Student: The target is a type II toxin-antitoxin system RelE/ParE family toxin from Devosia sp.: MRLKLSPAAKEDIYKTHEFGALAFGTRQADLYVDHLMDTLARVEQFPEAARERDEVAPPIRLWPYASHSICYRIEGDIVWVVRILHHSMDWRTEV

The starting design is a 63-residue minibinder: MSDYEIIASMSDEEAEEFLKEMKKEVEKLLEAGDDSEDTKALVIQYQILASLYNIMKRLRKYD

Modelled complex:
Amino acid sequence: MRLKLSPAAKEDIYKTHEFGALAFGTRQADLYVDHLMDTLARVEQFPEAARERDEVAPPIRLWPYASHSICYRIEGDIVWVVRILHHSMDWRTEV
Amino acid sequence: MSDYEIIASMSDEEAEEFLKEMKKEVEKLLEAGDDSEDTKALVIQYQILASLYNIMKRLRKYD
């Protein structure tokens, strides 16, 4: 399995870093993104650990990371990360 | 234009040169003892842009 990030998911990471850097400083924002990337490696290795949620079509998997959820689908041999959403957002309208 | 959009609009060579020049300006101001709010804001912006550039490069493995 190979993990890929959609353009929207990359933008979610950039916006998350920018918000964190302004709120808590660049050191904390960098650490948050480093640990997020470690979590993406776990998703790539064990993509079926998070159950499919069929509240949306096609179904999506949510892997929790800190204040965010990594929103992804398995498409053939690709783990396709669609969004990385803060818990305050309604993922059902964003994916 | 957001910070990531600024860096994303550049080639790697352009971004590296931009960050190098921005770093030189930051260092010059700090060596001169400039502690104005404008200088503090420039330091923060440099740190954010440098970090975002590195993040963008690291995320290319997921292309």
């Amino acid at each position: 399995m190979r993990l890929k990030l959609s353009p929207a998911a990359k933008e979610d990471i950039y916006k998350t870093h920018e918000f964190g850097a302004l709120a808590f400083g660049t050191r904390q924002a960098d650490l948050y993104v480093d640990h997020l990337m470690d979590t993406l490696a776990r998703v790539e290795q064990f993509p079926e650990a998070a159950r499919e949620r069929d509240e949306v079509a096609p179904p999506i998997r949510l892997w929790p990371y800190a204040s965010h959820s990594i929103c992804y689908r398995i498409e053939g041999d690709i783990v396709w990360v669609v969004r990385i959403l803060h818990h305050s957002m309604d993922w059902r309208t964003e994916v | 234009m957001s910070d990531y959009e600024i860096i994303a609009s550049m080639s790697d060579e352009e971004a590296e040169e931009f960050l190098k020049e921005m770093k030189k300006e930051v260092e010059k101001l700090l060596e001169a003892g400039d502690d104005s709010e404008d200088t503090k804001a420039l330091v923060i912006q440099y740190q954010i842009l440098a970090s975002l550039y590195n993040i963008m490069k690291r995320l290319r493995k997921y292309d």

Where do they meet?

Tutor: Binder helix 3 runs from target A21, L22 and T26, past Y14 and H17, to a hydrophobic patch around L5, I13, M37 and L40. Binder helix 1 sits beside target E11, Y14, K15 and E18. Every structure and outcome we discuss is a computed prediction, plausible but unverified by measurement.

Student: Binder L59, in helix 3, rests against target L5, I13, Y14 and M37. How does L59M look for binding?

Tutor: Poor; predicted binding deteriorates sharply. Methionine keeps those neighbours and adds target K10, so the contacts don't explain the drop. Its flexible chain may fill the patch less snugly.

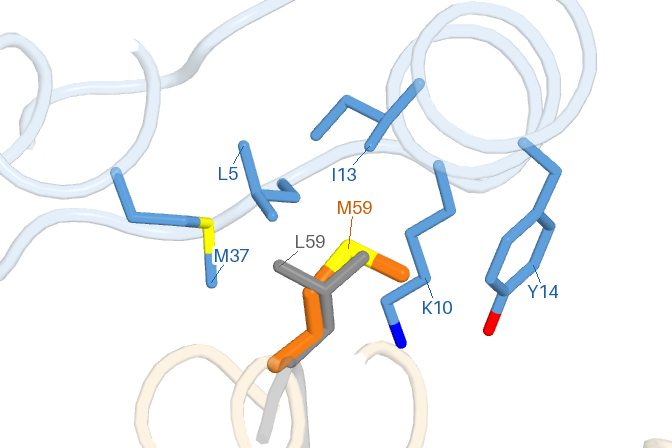
L59M is shown with the old side chain gray, the new one orange, and target L5, K10, I13, Y14 and M37 blue. In every panel, a dashed line is a polar contact in that particular model; the description keeps to bonds found in a majority of the models.

Student: Binder A8 has no steady contact, while Q47 meets target T26 and M56 meets target Y14. Is A8S/Q47K/M56K stronger or weaker than the parent, our best design so far?

Tutor: Weaker, by prediction. Binder S8 grazes target Y14, K56 stays against that ring, and K47 only brushes target T26. No single mutation can be blamed.

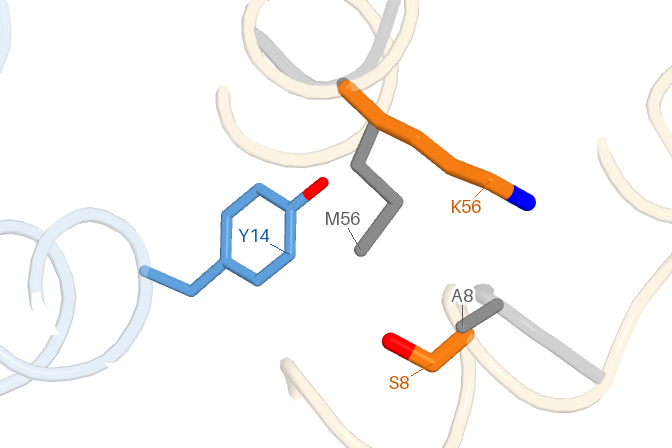
M56K and A8S are shown with target Y14.

Student: Binder Y4 hydrogen-bonds to target E11 and lies against Y14 and K15, while binder L59 occupies the hydrophobic patch. Does Y4W/L59F make a better or worse binder?

Tutor: A worse one, as modelled. W4 keeps its neighbours but loses the hydrogen bond, and F59 trades target Y14 for V33. Either change could contribute, and the starting design remains the parent.

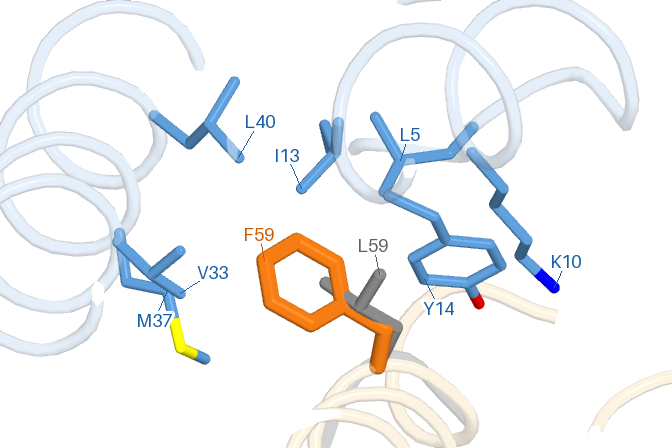
L59F is shown among target L5, I13, Y14, V33 and M37.

Student: Binder Y62 touches target L3, L5 and L40, with a backbone hydrogen bond to L5. Binder D63 bonds to target R2 and forms a salt bridge with K10. How does Y62I/D63E look?

Tutor: Poor; computed binding falls steeply. E63 preserves both interactions, but I62 loses target L40 and the backbone bond. That suggests isoleucine is too short for this spot, though the pair doesn't isolate it.

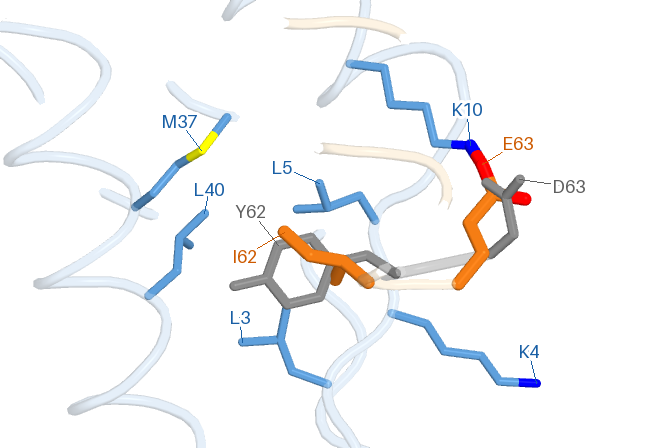
Y62I/D63E is shown with target L3, L5, K10 and L40.

Student: Binder D3 sits near the similarly charged target E18, and binder L59 is in the patch. Which describes D3L/L59F, stronger or weaker?

Tutor: Stronger, in the prediction, so it becomes the parent. Binder L3 leans on target E18, and positions 3 and 4 both form backbone hydrogen bonds to that glutamate. F59 again reaches target V33. Removing the repulsion between two acids is a likely reason for the gain.

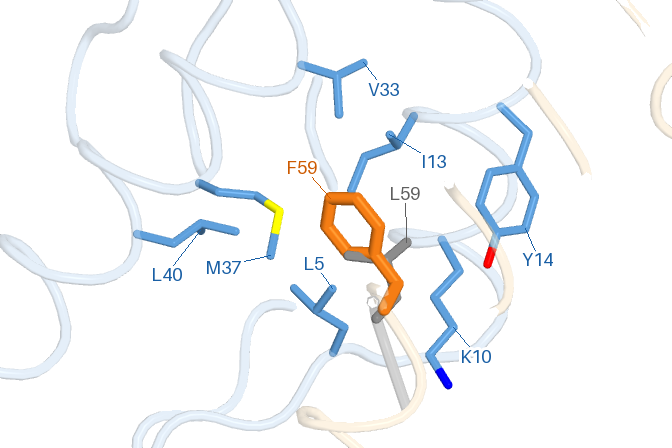
L59F is shown beside target L5, I13, Y14, V33 and M37.

Student: In this parent, binder Y4 still hydrogen-bonds to target E11 and touches Y14 and K15. Could you assess Y4W alone?

Tutor: It is predicted to bind better and is carried forward. W4 gives up the bond to target E11 but keeps its other contacts, and its broader ring may cover them more fully. This design differs from the unsuccessful Y4W/L59F only by D3L, which supports the value of that mutation.

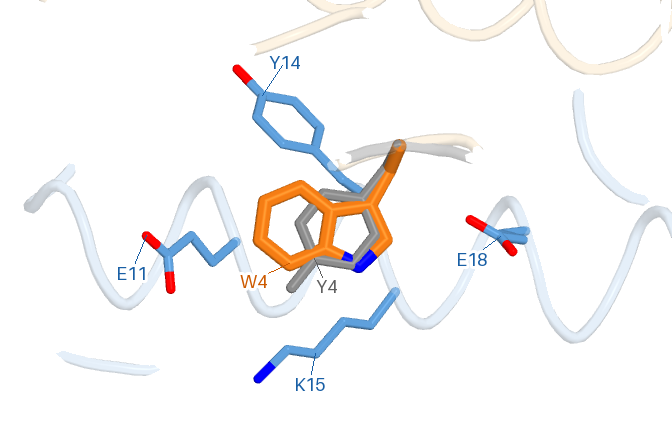
Y4W is shown with target E11, Y14, K15 and E18.

Student: Binder A8 still lacks a steady partner, Q47 skims target T26, and M56 touches target Y14. How does A8S/Q47K/M56K look now?

Tutor: Unremarkable, with predicted binding about unchanged, so the parent stays. S8 and K56 contact target Y14 and K47 settles on target T26, but binder Y62 loses its backbone bond. Gains and losses may cancel. The same mutations hurt earlier, so their background appears to matter.

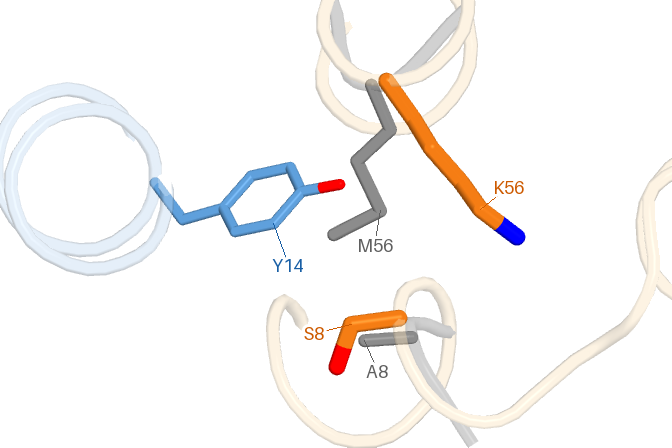
M56K and A8S are shown near target Y14.

Student: Binder L52 lies against target Y14 and H17, and binder Y62 now spans target L3, K4, L5, M37 and L40. Is L52R/Y62I stronger or weaker?

Tutor: Much weaker, as computed. R52 gains a salt bridge to target E11 but leaves H17, and I62 retains only target L3 and L5. Binder L3 also loses target E18. The new charge pair apparently cannot repay so much lost packing.

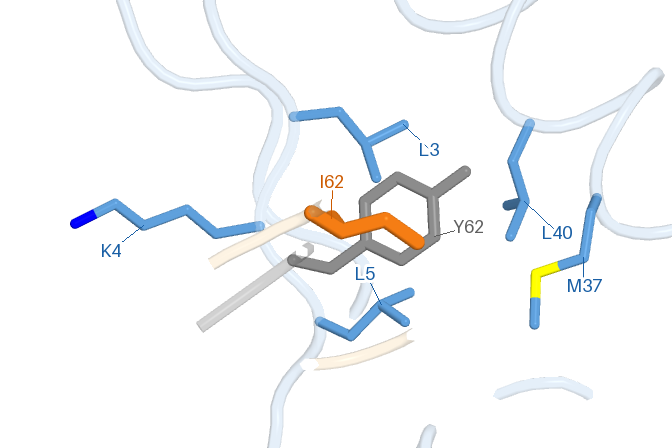
Y62I is shown with target L3, K4, L5, M37 and L40.

Student: Binder Q47 skims target T26, and binder I48 covers target A21 and L22. Does Q47K/I48T make a better or worse binder?

Tutor: Neither; it is expected to stay comparable and isn't kept. K47 hardly reaches target T26, and T48 holds target A21 but loses L22. This parent seems able to spare that contact.

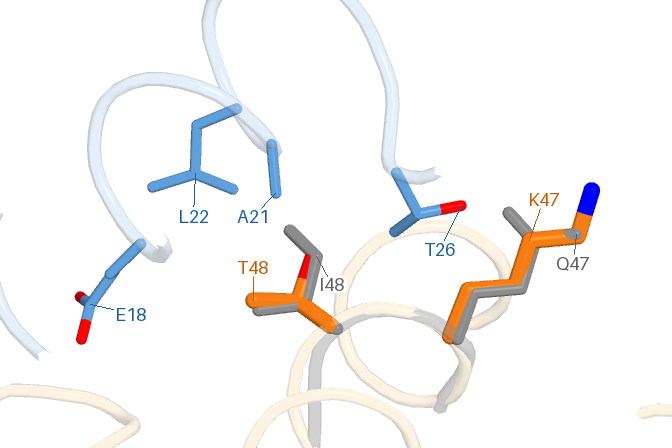
Q47K/I48T is shown with target E18, A21, L22 and T26.

Student: Binder I55 nestles among target Y14, H17 and V33, and binder M56 also touches that tyrosine. How does I55Q/M56Y look?

Tutor: Poor; modelled binding deteriorates greatly. Q55 hydrogen-bonds to target D30, but both it and binder L52 lose target Y14, although Y56 still touches it. Burying a polar amide may be costly, or the bulkier Y56 may displace its neighbours.

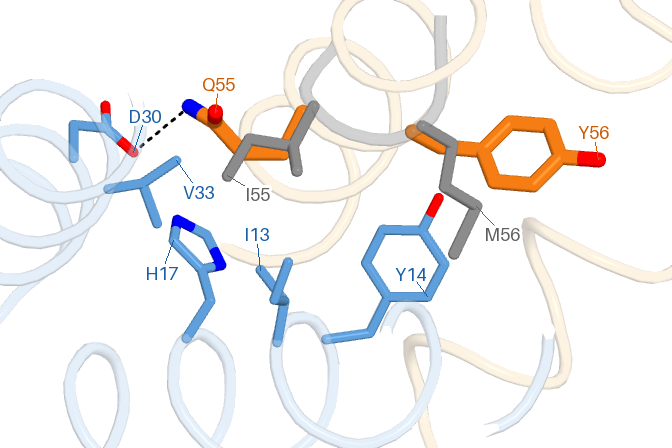
I55Q/M56Y is shown with target I13, Y14, H17, D30 and V33.

Student: Binder S2 grazes target E18, S51 lightly touches target H17, T26 and D30, and M56 meets target Y14. Is S2N/S51Y/M56L stronger or weaker?

Tutor: Far weaker, by prediction. The binder can't be placed reliably, so there are no new contacts to interpret. Tyrosine might be too large for position 51, but with three mutations that is only a guess.

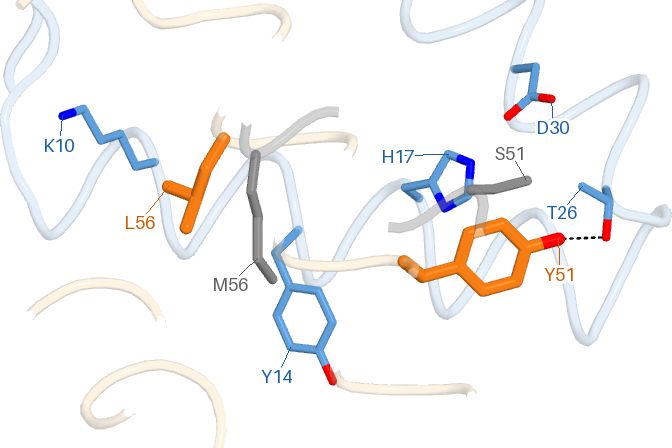
S51Y and M56L are shown with target K10, Y14, H17, T26 and D30.

Student: Binder Y62 bridges the target's L3-to-L5 strand and its helical M37 and L40. Would Y62W make a better or worse binder?

Tutor: A much worse one, as modelled. W62 keeps target L3 and L40 and reaches A41, but loses K4, L5 and M37, along with the backbone bond. The larger ring probably cannot sit as tyrosine does, so being aromatic seems insufficient here.

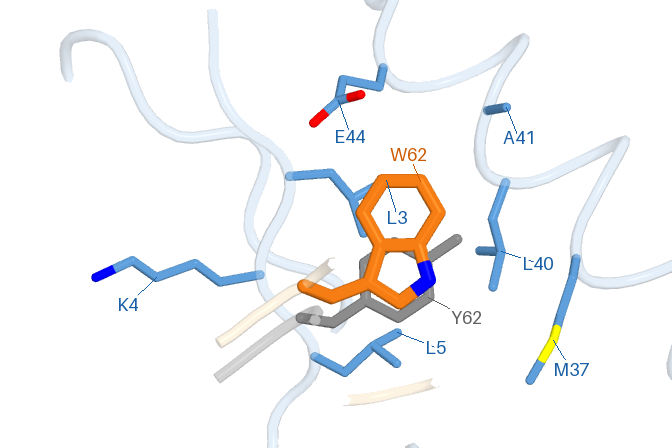
Y62W is shown with target L3, K4, L5, M37, L40 and A41.

Student: Binder L3 leans on target E18, and binder L52 on target Y14 and H17. How does L3A/L52V look?

Tutor: Poor; expected binding declines. A3 keeps the backbone bond to target E18 without the packing, V52 loses target H17, and binder W4 loses its backbone bond. Both replacements are shorter, so lost reach is a plausible cause.

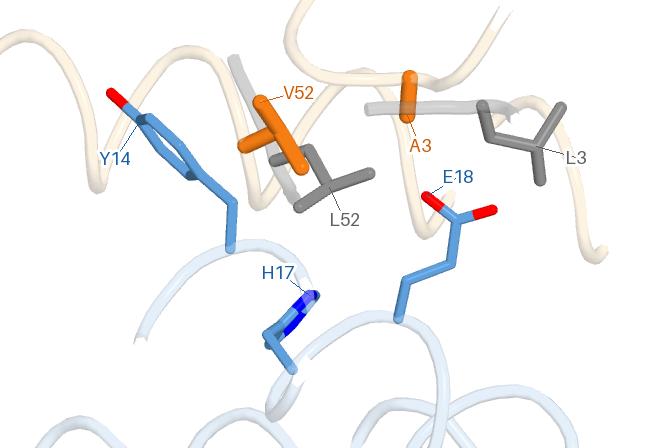
L3A/L52V is shown with target Y14, H17 and E18.

Student: Binder Q47 and S51 both skim target T26, S51 also brushes target H17 and D30, and M56 meets target Y14. Is Q47K/S51G/M56K stronger or weaker?

Tutor: Stronger, as computed, and it becomes the parent. K47 rests on target T26, K56 on target Y14, and G51 makes only light contact. Binder A8 now meets target Y14 and binder R58 adds a salt bridge to target D38, though Y62 loses its backbone bond. Glycine may let the helix settle closer. The lysines brought no gain alongside A8S, which points toward S51G without isolating it.

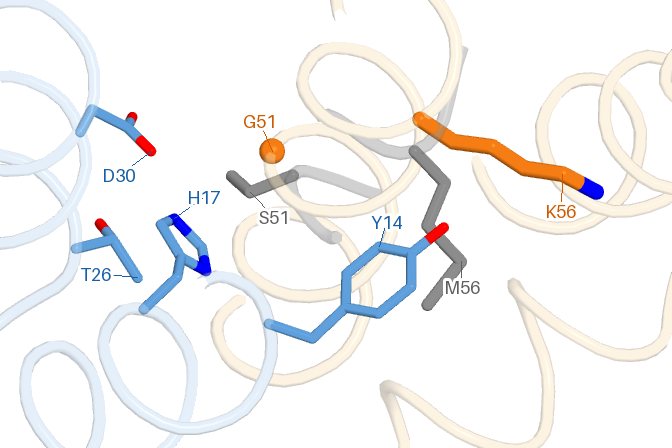
S51G and M56K are shown with target Y14, H17, T26 and D30.

Student: Binder E13 and E17, in helix 2, have no lasting target contact. Could you assess E13A/E17A?

Tutor: Predicted binding stays comparable, and the parent is retained. The alanines make no steady contact either, presumably because these positions lie away from the interface.

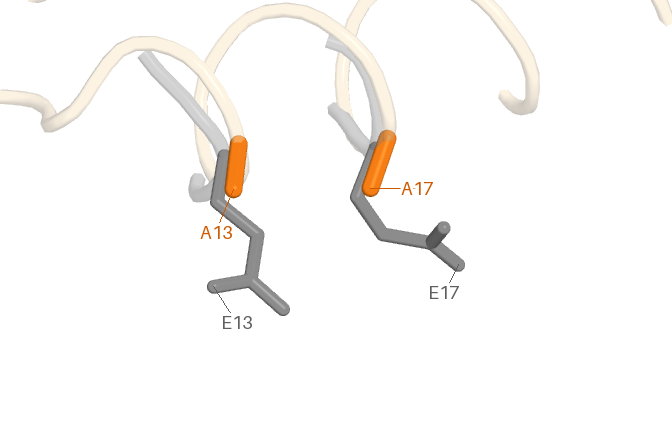
E13A/E17A is shown, with no target residue close enough to draw.

Student: Binder A8 now touches target Y14, and binder I48 still covers target A21 and L22. How does A8S/I48T look?

Tutor: Poor; predicted binding drops sharply. S8 keeps target Y14, while T48 loses target L22. Each mutation appeared earlier in a design that matched its parent, so the contacts don't fully explain a fall this large. This parent may depend more on nonpolar packing at these positions.

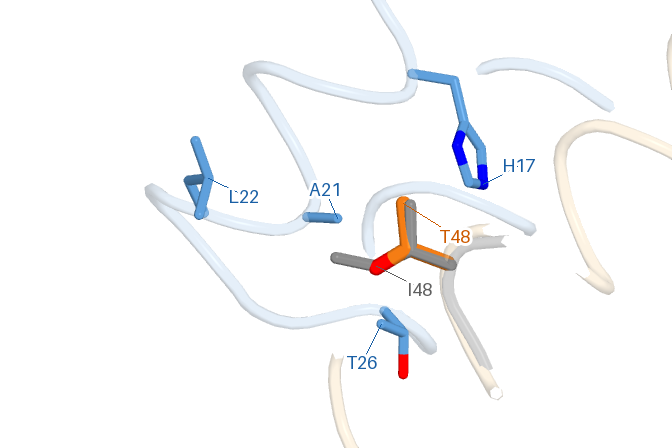
I48T is shown with target H17, A21, L22 and T26.

Student: Which design is best overall?

Tutor: The one carrying D3L/Y4W/Q47K/S51G/M56K/L59F. It is predicted to bind far better than the start, with a confidently modelled interface.

Its sequence is: MSLWEIIASMSDEEAEEFLKEMKKEVEKLLEAGDDSEDTKALVIQYKILAGLYNIKKRFRKYD

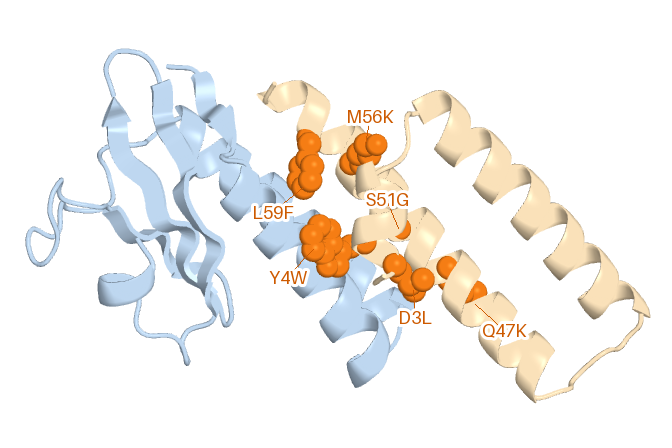
The final complex is shown with the target pale blue, the binder pale orange, and side chains that differ from the start as orange spheres.

Student: What does this target want from a binder?

Tutor: The predictions favor a closely fitted hydrophobic face on helix 3. Binder I48 covers target A21 and L22, binder L52 and I55 meet target Y14 and H17, and binder F59 and Y62 fill the patch around target L5 and M37. On helix 1, they favor leucine at position 3 beside target E18, together with tryptophan at 4 and alanine at 8 against target Y14.

Complementary charges border this face, with binder R58 pairing with target D34 and D38, and binder D63 with target K10. Glycine at 51 and lysines at 47 and 56 are favored as a set.

The predictions argue against an acid beside target E18, methionine at binder position 59, and isoleucine or tryptophan at 62. More tentatively, since those mutations came in combinations, they discourage bulk at 51, shorter side chains at 3 and 52, and polar ones at 52 and 55, even when these offer a new salt bridge or hydrogen bond.